A nanobody against a bacterial heavy metal transporter

How can a protein grip a surface made largely of flexible, charged side chains and exposed backbone? That was the problem posed by this site on a heavy metal transporter from Anaerolineae, where a helix ran through a short loop into a strand. Every structure here was computed, and every verdict on binding came from a predicted score for the interface, with nothing measured.

The target, possibly a single domain of the transporter, was: MDKKSFQVPNIGCDGCVKTIKNELSALPGVKRVDGEVESKVVTVEWDDPANWDKIVETLREIDYAPAGA

The starting nanobody was: QVQLVESGGGLVQPGGSLRLSCAASGFDFDDYIMNWVRQPPGKGLEWVSAIRARGGRTYYADSVEGRFTIIRDNDKKMVYLQMTSLKTEDTAVYYCARVDPGYNFRYLEYIDPEGQGTQVTVSS

The two are predicted to dock like this:
Amino acid sequence: MDKKSFQVPNIGCDGCVKTIKNELSALPGVKRVDGEVESKVVTVEWDDPANWDKIVETLREIDYAPAGA
Amino acid sequence: QVQLVESGGGLVQPGGSLRLSCAASGFDFDDYIMNWVRQPPGKGLEWVSAIRARGGRTYYADSVEGRFTIIRDNDKKMVYLQMTSLKTEDTAVYYCARVDPGYNFRYLEYIDPEGQGTQVTVSS
Repeated sequence: MDKKSFQVPNIGCDGCVKTIKNELSALPGVKRVDGEVESKVVTVEWDDPANWDKIVETLREIDYAPAGA
Repeated sequence: QVQLVESGGGLVQPGGSLRLSCAASGFDFDDYIMNWVRQPPGKGLEWVSAIRARGGRTYYADSVEGRFTIIRDNDKKMVYLQMTSLKTEDTAVYYCARVDPGYNFRYLEYIDPEGQGTQVTVSS
């Protein structure tokens, strides 16, 4: 089980967080996704076959790339 | 109080079609990923299909892809499963279930059927 918290600068509202939750939680291996609108922090928990590179790729595809990624 | 009421099951011959319905109440339906799961005779639950709260993107188990279609109607708080080309292996009690946003619907531990289900029997 891996877990990472990171900022997503493009988060602006609850709808943004719901989109991120829906897209990431659909990935094989991703277990849970949480997000906070105010801090713009997203937390993802995952196991194989998910990995950080796939999570970042998915976030970039939906225009919610992590800060410093 | 959360309620999910499944209906529309029945006895059908192989190759036949059925449409299952799920009436939802007691929660903010528009915010949840809705799922169909099934329990074949003498077996545990299997995941069948999911539909997202937003955008309406659908997901299917490999065994039903191309034959089943999940549909939601947020105005009526309904989920449907349109089943075609039914096989004897599809015989099961079918349940609709909700999954919180951010939980992966592929993990049955996050899915807890709350209704009685509806029986689908595919037999010649």

Residues were numbered sequentially along each chain, without an antibody numbering scheme. In the starting model, the binder's Asp31 and Arg52 formed salt bridges with Lys18 and Glu23 on the target helix, while its Arg54 lay near the like-charged Lys18. The binder's third hypervariable loop, from Pro101 to Tyr107, spanned the helix, loop and strand. At its centre, Asn104 hydrogen-bonded to the target backbone at Ser25, Leu27, Val30 and Lys31. Each mutant was made in the binder, starting from the best design so far.

The first mutant changed arginine 52 to lysine and was superior by the score. Both residues formed a salt bridge with the target's Glu23, and elsewhere the binder's Tyr110 came to rest against the target's Lys31. The smaller cation may have let the binder settle more comfortably. Lys52 was carried forward.

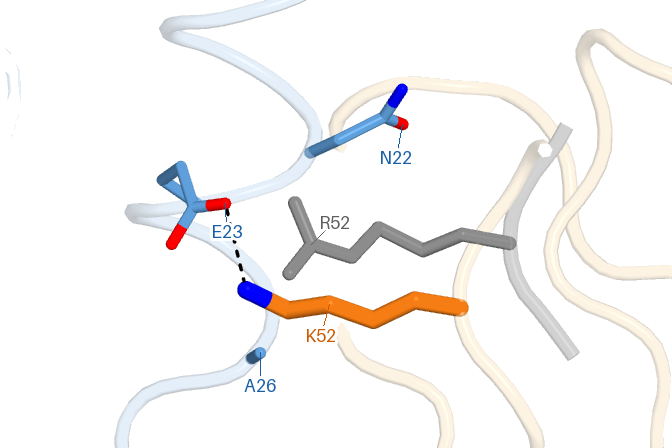
Arginine 52 to lysine near the target's Asn22, Glu23 and Ala26, with the old side chain gray, the new one orange and target residues blue. Dashes in these pictures mark polar contacts in a single prediction; the discussion ignores those that don't recur across predictions.

Changing tyrosine 103 to glycine was predicted to be strongly deleterious. The ring had lain against the target's Arg32, and without it the binder could not be placed with confidence. Glycine probably both removed a packing surface and loosened the loop.

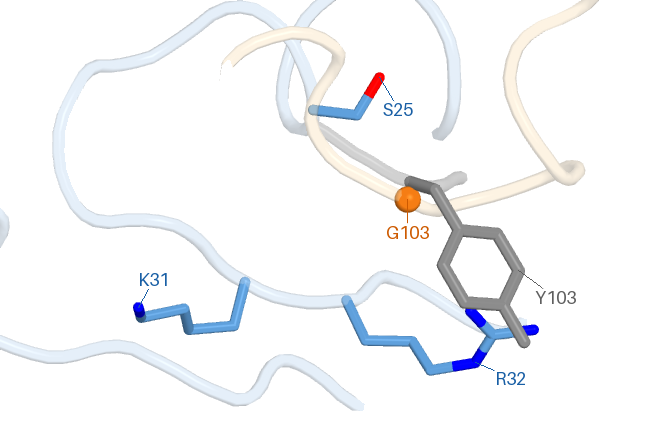
Tyrosine 103 to glycine, with the target's Ser25, Lys31 and Arg32.

The next mutant combined tyrosine 103 to tryptophan, arginine 106 to methionine and tyrosine 110 to serine, and was far inferior by the score. The tyrosines had leaned on the target's Arg32 and Lys31, respectively, while Arg106 had hydrogen-bonded to the backbone of its Ala26 and packed against its Pro28. No reliable complex emerged, and the blame could not be divided.

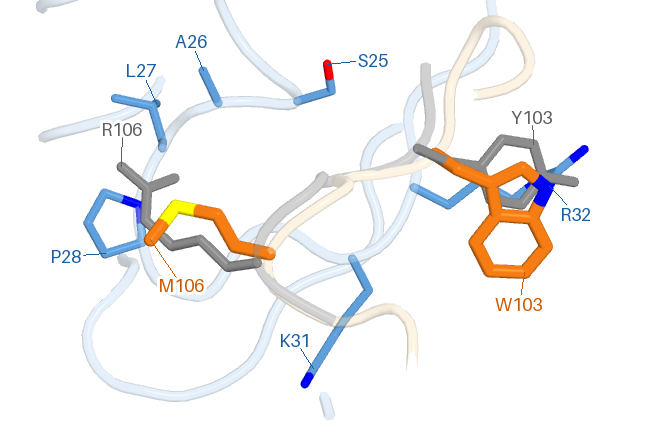
Tyrosine 103 to tryptophan and arginine 106 to methionine, near the target's Ala26, Pro28 and Arg32.

Aspartate 31 to tyrosine was predicted to be highly deleterious. The aspartate had nestled against the target's Lys18 and paired with its charge, whereas the mutant had no dependable placement. A neutral ring could not make that salt bridge, and its bulk may have added to the cost.

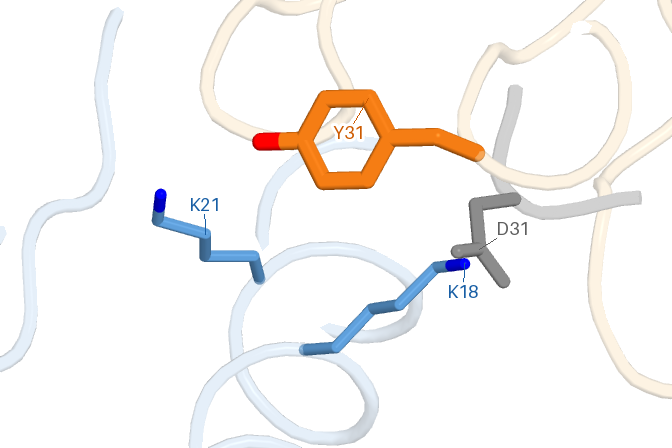
Aspartate 31 to tyrosine beside the target's Lys18 and Lys21.

Together, tyrosine 103 to aspartate, arginine 106 to lysine and tyrosine 107 to glutamine gave a far inferior score. Besides the contacts at 103 and 106, this put at stake Tyr107's hydrogen bond to the target's Gly29 backbone and its packing against Lys31. An acid near the target's Arg32 might have looked attractive, but the model was too uncertain to show any pairing.

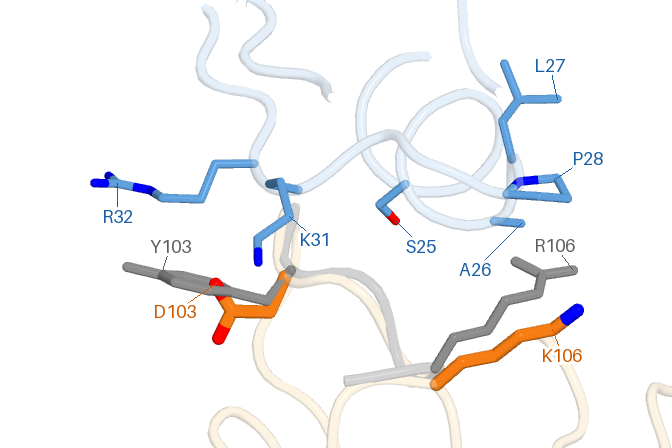
Arginine 106 to lysine and tyrosine 103 to aspartate, laid onto the earlier design's pose near the target's Ala26, Pro28 and Arg32.

On its own, arginine 106 to tryptophan was predicted to be severely deleterious. Arginine had reached the target's Ala26 backbone while lying along Pro28. The mutant found no convincing fit, perhaps because a rigid indole could not do both jobs.

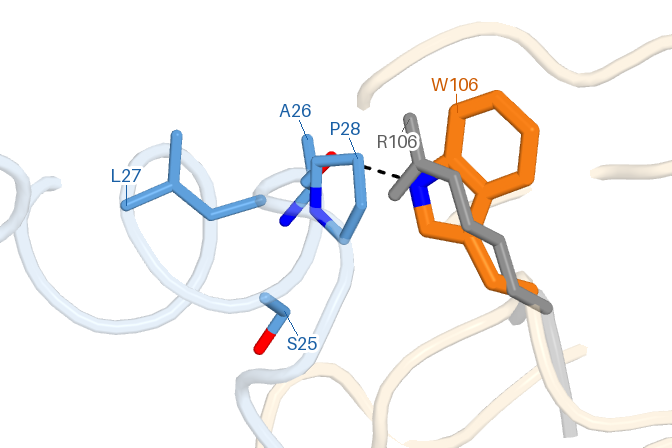
Arginine 106 to tryptophan beside the target's Ser25 through Pro28.

Tyrosine 103 to leucine proved superior by the score. Leucine still packed against the target's Arg32, suggesting that nonpolar bulk could serve without a ring. The binder's Ala53 gained a backbone hydrogen bond to the target's Asn22, and its Asn104 gained packing against Val30, although its Tyr110 lost packing against Lys31. This became the best design so far.

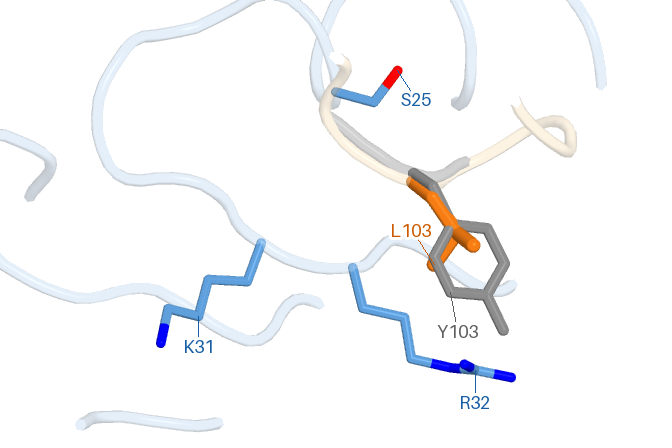
Tyrosine 103 to leucine, with the target's Ser25, Lys31 and Arg32.

The replacement of alanine 53 to glutamine was predicted to be deleterious. Glutamine traded the backbone hydrogen bond to the target's Asn22 for one from its side chain. Meanwhile the binder's Asp31, Asn104 and Phe105 lost their packing against the target's Lys18, Val30 and Ala26, respectively, as though the longer residue had nudged the surfaces apart.

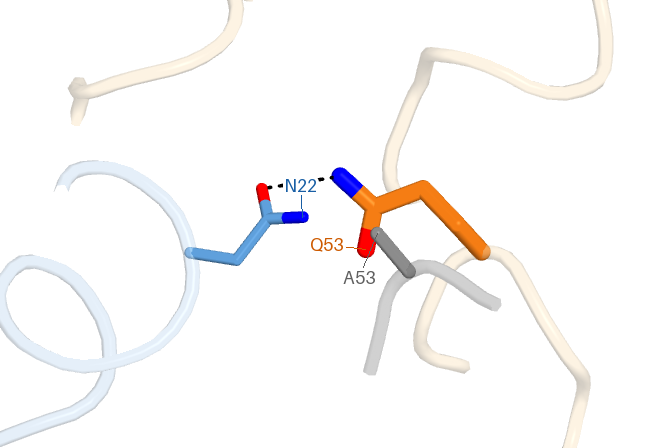
Alanine 53 to glutamine beside the target's Asn22.

With proline 101 to isoleucine, the design was inferior by the score. Proline had only grazed the target's Lys21 and Val33, whereas isoleucine packed against Lys18 and Lys21 and made a backbone hydrogen bond to Ser25. The binder's Tyr110 also regained the target's Lys31. However, the binder lost Ala53's bond to Asn22 and the packing of Asp31 against Lys18 and Arg106 against Pro28, which apparently outweighed the gains.

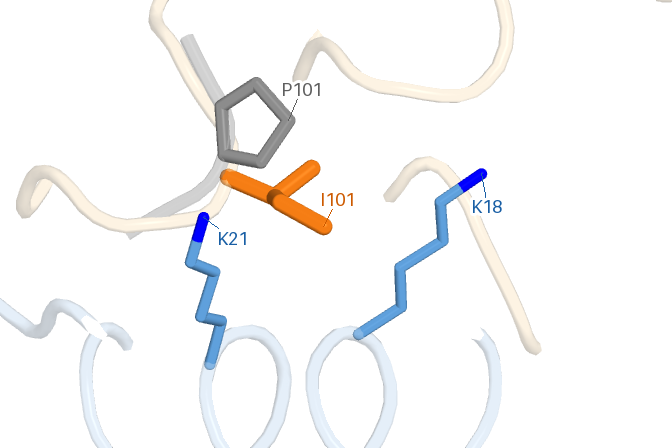
Proline 101 to isoleucine near the target's Lys18 and Lys21.

Aspartate 112 to tyrosine was predicted to be neutral. Neither residue made a lasting contact with the target, and the mutant was not adopted.

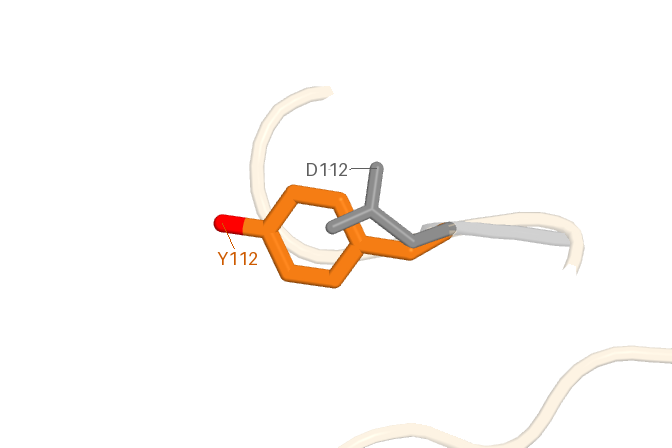
Aspartate 112 to tyrosine, with no target residue close enough to be drawn.

Changing arginine 106 to tyrosine left the design far inferior by the score, with no trustworthy binding geometry. Tyrosine could donate a hydrogen bond, but presumably lacked arginine's flexible reach past the target's Pro28 to the Ala26 backbone.

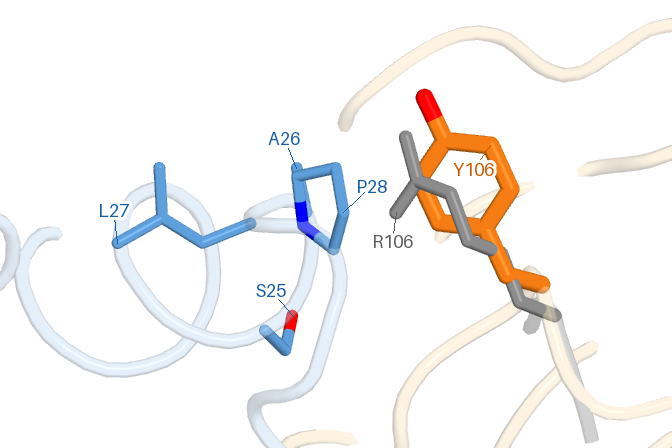
Arginine 106 to tyrosine beside the target's Ser25 through Pro28.

A mutant carrying lysine 52 to arginine, alanine 53 to isoleucine and proline 101 to glycine was predicted to be strongly deleterious. The original residues had all met the target helix, at Lys21, Asn22 and Glu23, and the new arrangement was unresolved. Arginine had been accommodated in the starting design, so crowding at 53 or slack at 101 seemed likelier causes, though neither was isolated.

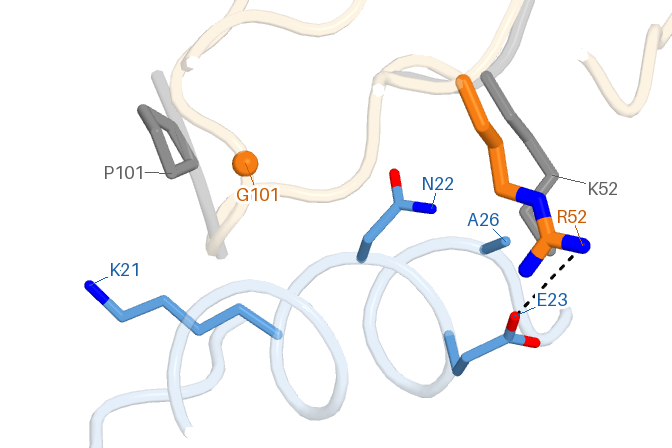
Lysine 52 to arginine and proline 101 to glycine, near the target's Lys21, Asn22 and Glu23.

By the score, arginine 106 to isoleucine was far inferior. The binder could not be positioned reliably. A short hydrocarbon might have suited the target's Pro28, but it had no donor for the Ala26 backbone, suggesting that nonpolar surface alone was insufficient.

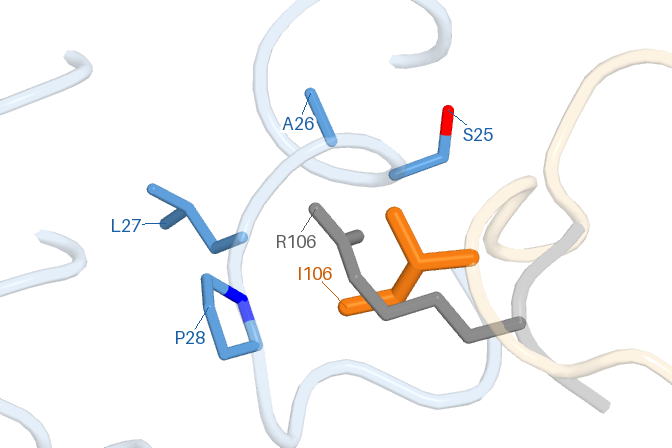
Arginine 106 to isoleucine beside the target's Ser25 through Pro28.

For isoleucine 33 to valine, the prediction was neutral. Isoleucine had brushed the target's Asn22 and Ser25, and valine brushed only Asn22. So light a contact seemed to matter little, and Ile33 stayed.

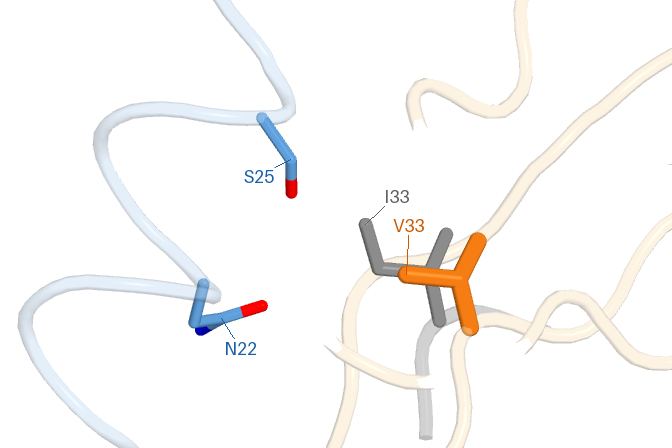
Isoleucine 33 to valine near the target's Asn22 and Ser25.

Combining proline 101 to isoleucine, leucine 103 to tyrosine and aspartate 112 to tyrosine was predicted to be beneficial. Ile101 packed against the target's Lys21, Tyr103 both packed against Arg32 and hydrogen-bonded to it, and Tyr112 made no steady contact. The backbone hydrogen bond to the target's Asn22 passed from the binder's Ala53 to its Asp31. Separately, Ile101 had been deleterious, Tyr112 neutral and Tyr103 inferior to leucine, so their effects appeared to depend on one another. All three were carried forward.

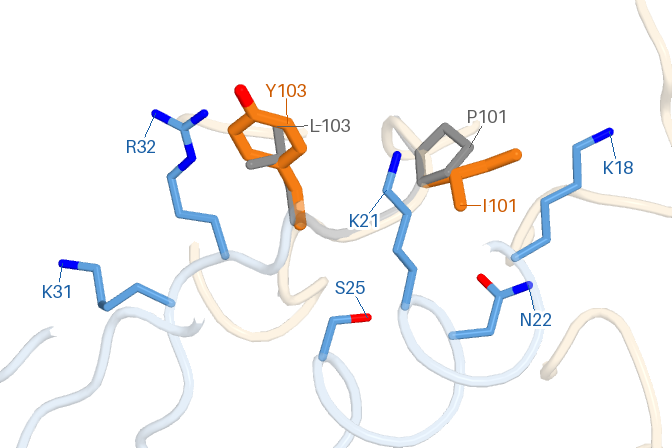
Leucine 103 to tyrosine and proline 101 to isoleucine, near the target's Lys18, Lys21 and Arg32.

Glycine 102 to arginine gave a far inferior score. Glycine had made a backbone-to-backbone hydrogen bond with Val33 on the target strand, and the mutant yielded no credible complex. That close approach probably left little room for a large side chain, especially a cation near the target's Lys21 and Arg32.

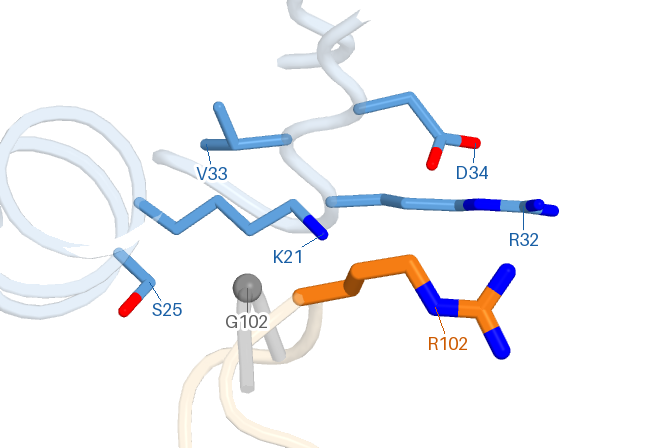
Glycine 102 to arginine, with the target's Lys21, Arg32, Val33 and Asp34.

Another mutant joined arginine 106 to serine, tyrosine 107 to histidine and tyrosine 110 to arginine, and was predicted to be highly deleterious. Arg106 had held the target's Ala26 and Pro28, while Tyr107 had packed against its Lys31 and Tyr110 had skimmed that lysine. The modelled placement became doubtful, and this mutant alone could not show which replacement mattered.

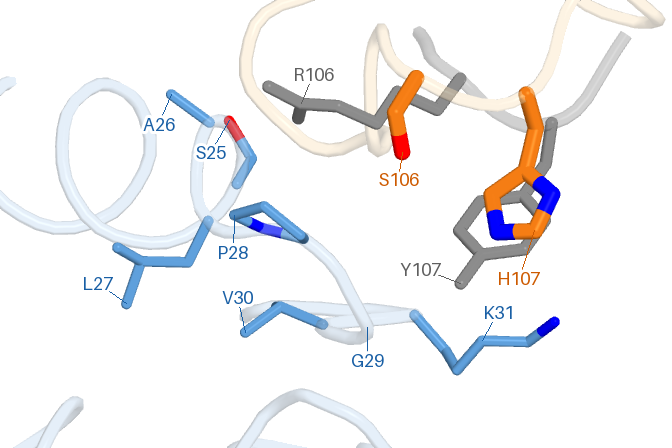
Arginine 106 to serine and tyrosine 107 to histidine along the target's Ser25 through Lys31.

Made alone, tyrosine 107 to histidine was far inferior by the score, leaving no well-defined complex. The smaller, more polar ring may have been a poor partner for the hydrocarbon stem of the target's Lys31. This replacement could therefore have been enough to undo the preceding mutant.

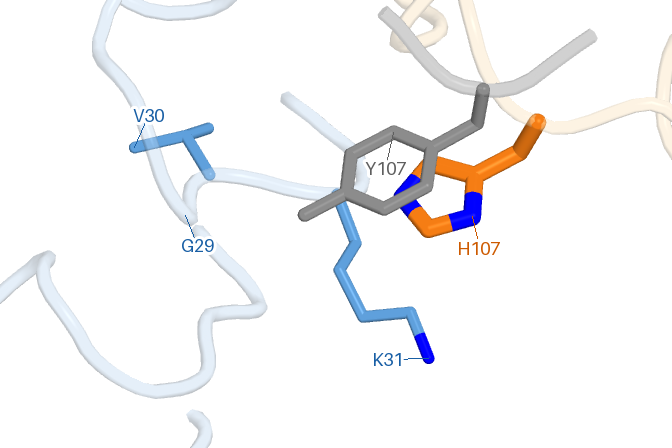
Tyrosine 107 to histidine near the target's Gly29, Val30 and Lys31.

Aspartate 31 to histidine was predicted to be deleterious. Histidine kept the packing against the target's Lys18 and the backbone hydrogen bond to Asn22, but lost the salt bridge. Together with the earlier tyrosine mutant, this pointed to the value of the negative charge.

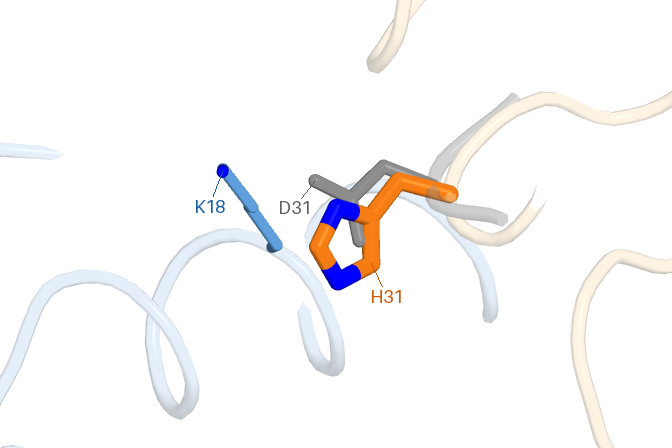
Aspartate 31 to histidine beside the target's Lys18.

The best design overall thus differed from the start by arginine 52 to lysine, proline 101 to isoleucine and aspartate 112 to tyrosine, with position 103 back at tyrosine. It was far superior to the start by the score, although its interface was predicted with only moderate confidence.

Its sequence was: QVQLVESGGGLVQPGGSLRLSCAASGFDFDDYIMNWVRQPPGKGLEWVSAIKARGGRTYYADSVEGRFTIIRDNDKKMVYLQMTSLKTEDTAVYYCARVDIGYNFRYLEYIYPEGQGTQVTVSS

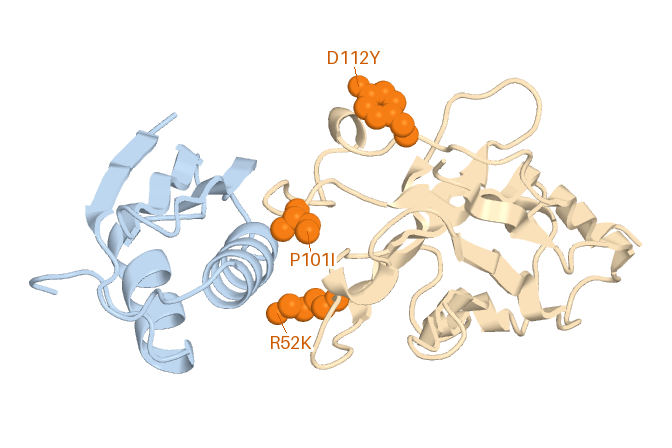
The whole final complex, with the target pale blue, the binder pale orange and side chains that differ from the start as orange spheres.

The predictions favored a binder that matched the charges on the target helix, with aspartate at 31 facing Lys18 and lysine, in preference to arginine, at 52 facing Glu23. They also favored close engagement of the target backbone, through the binder's tiny Gly102, hydrogen-bonding Asn104 and long, flexible Arg106. Asn104 and its neighbour Phe105, which covered the target's Ala26, were never replaced, so their importance rested on modelled contacts alone.

Against the target's long basic side chains, the predictions favored substantial packing partners: tyrosine at 107 for Lys31, and leucine or tyrosine at 103 for Arg32, depending on context. Isoleucine at 101 against Lys21 was favored only alongside Tyr103 and Tyr112. The replacements to avoid were neutral rings at 31, larger residues at 53, arginine at 102, glycine at 103, histidine at 107, and aromatic or branched substitutes for Arg106.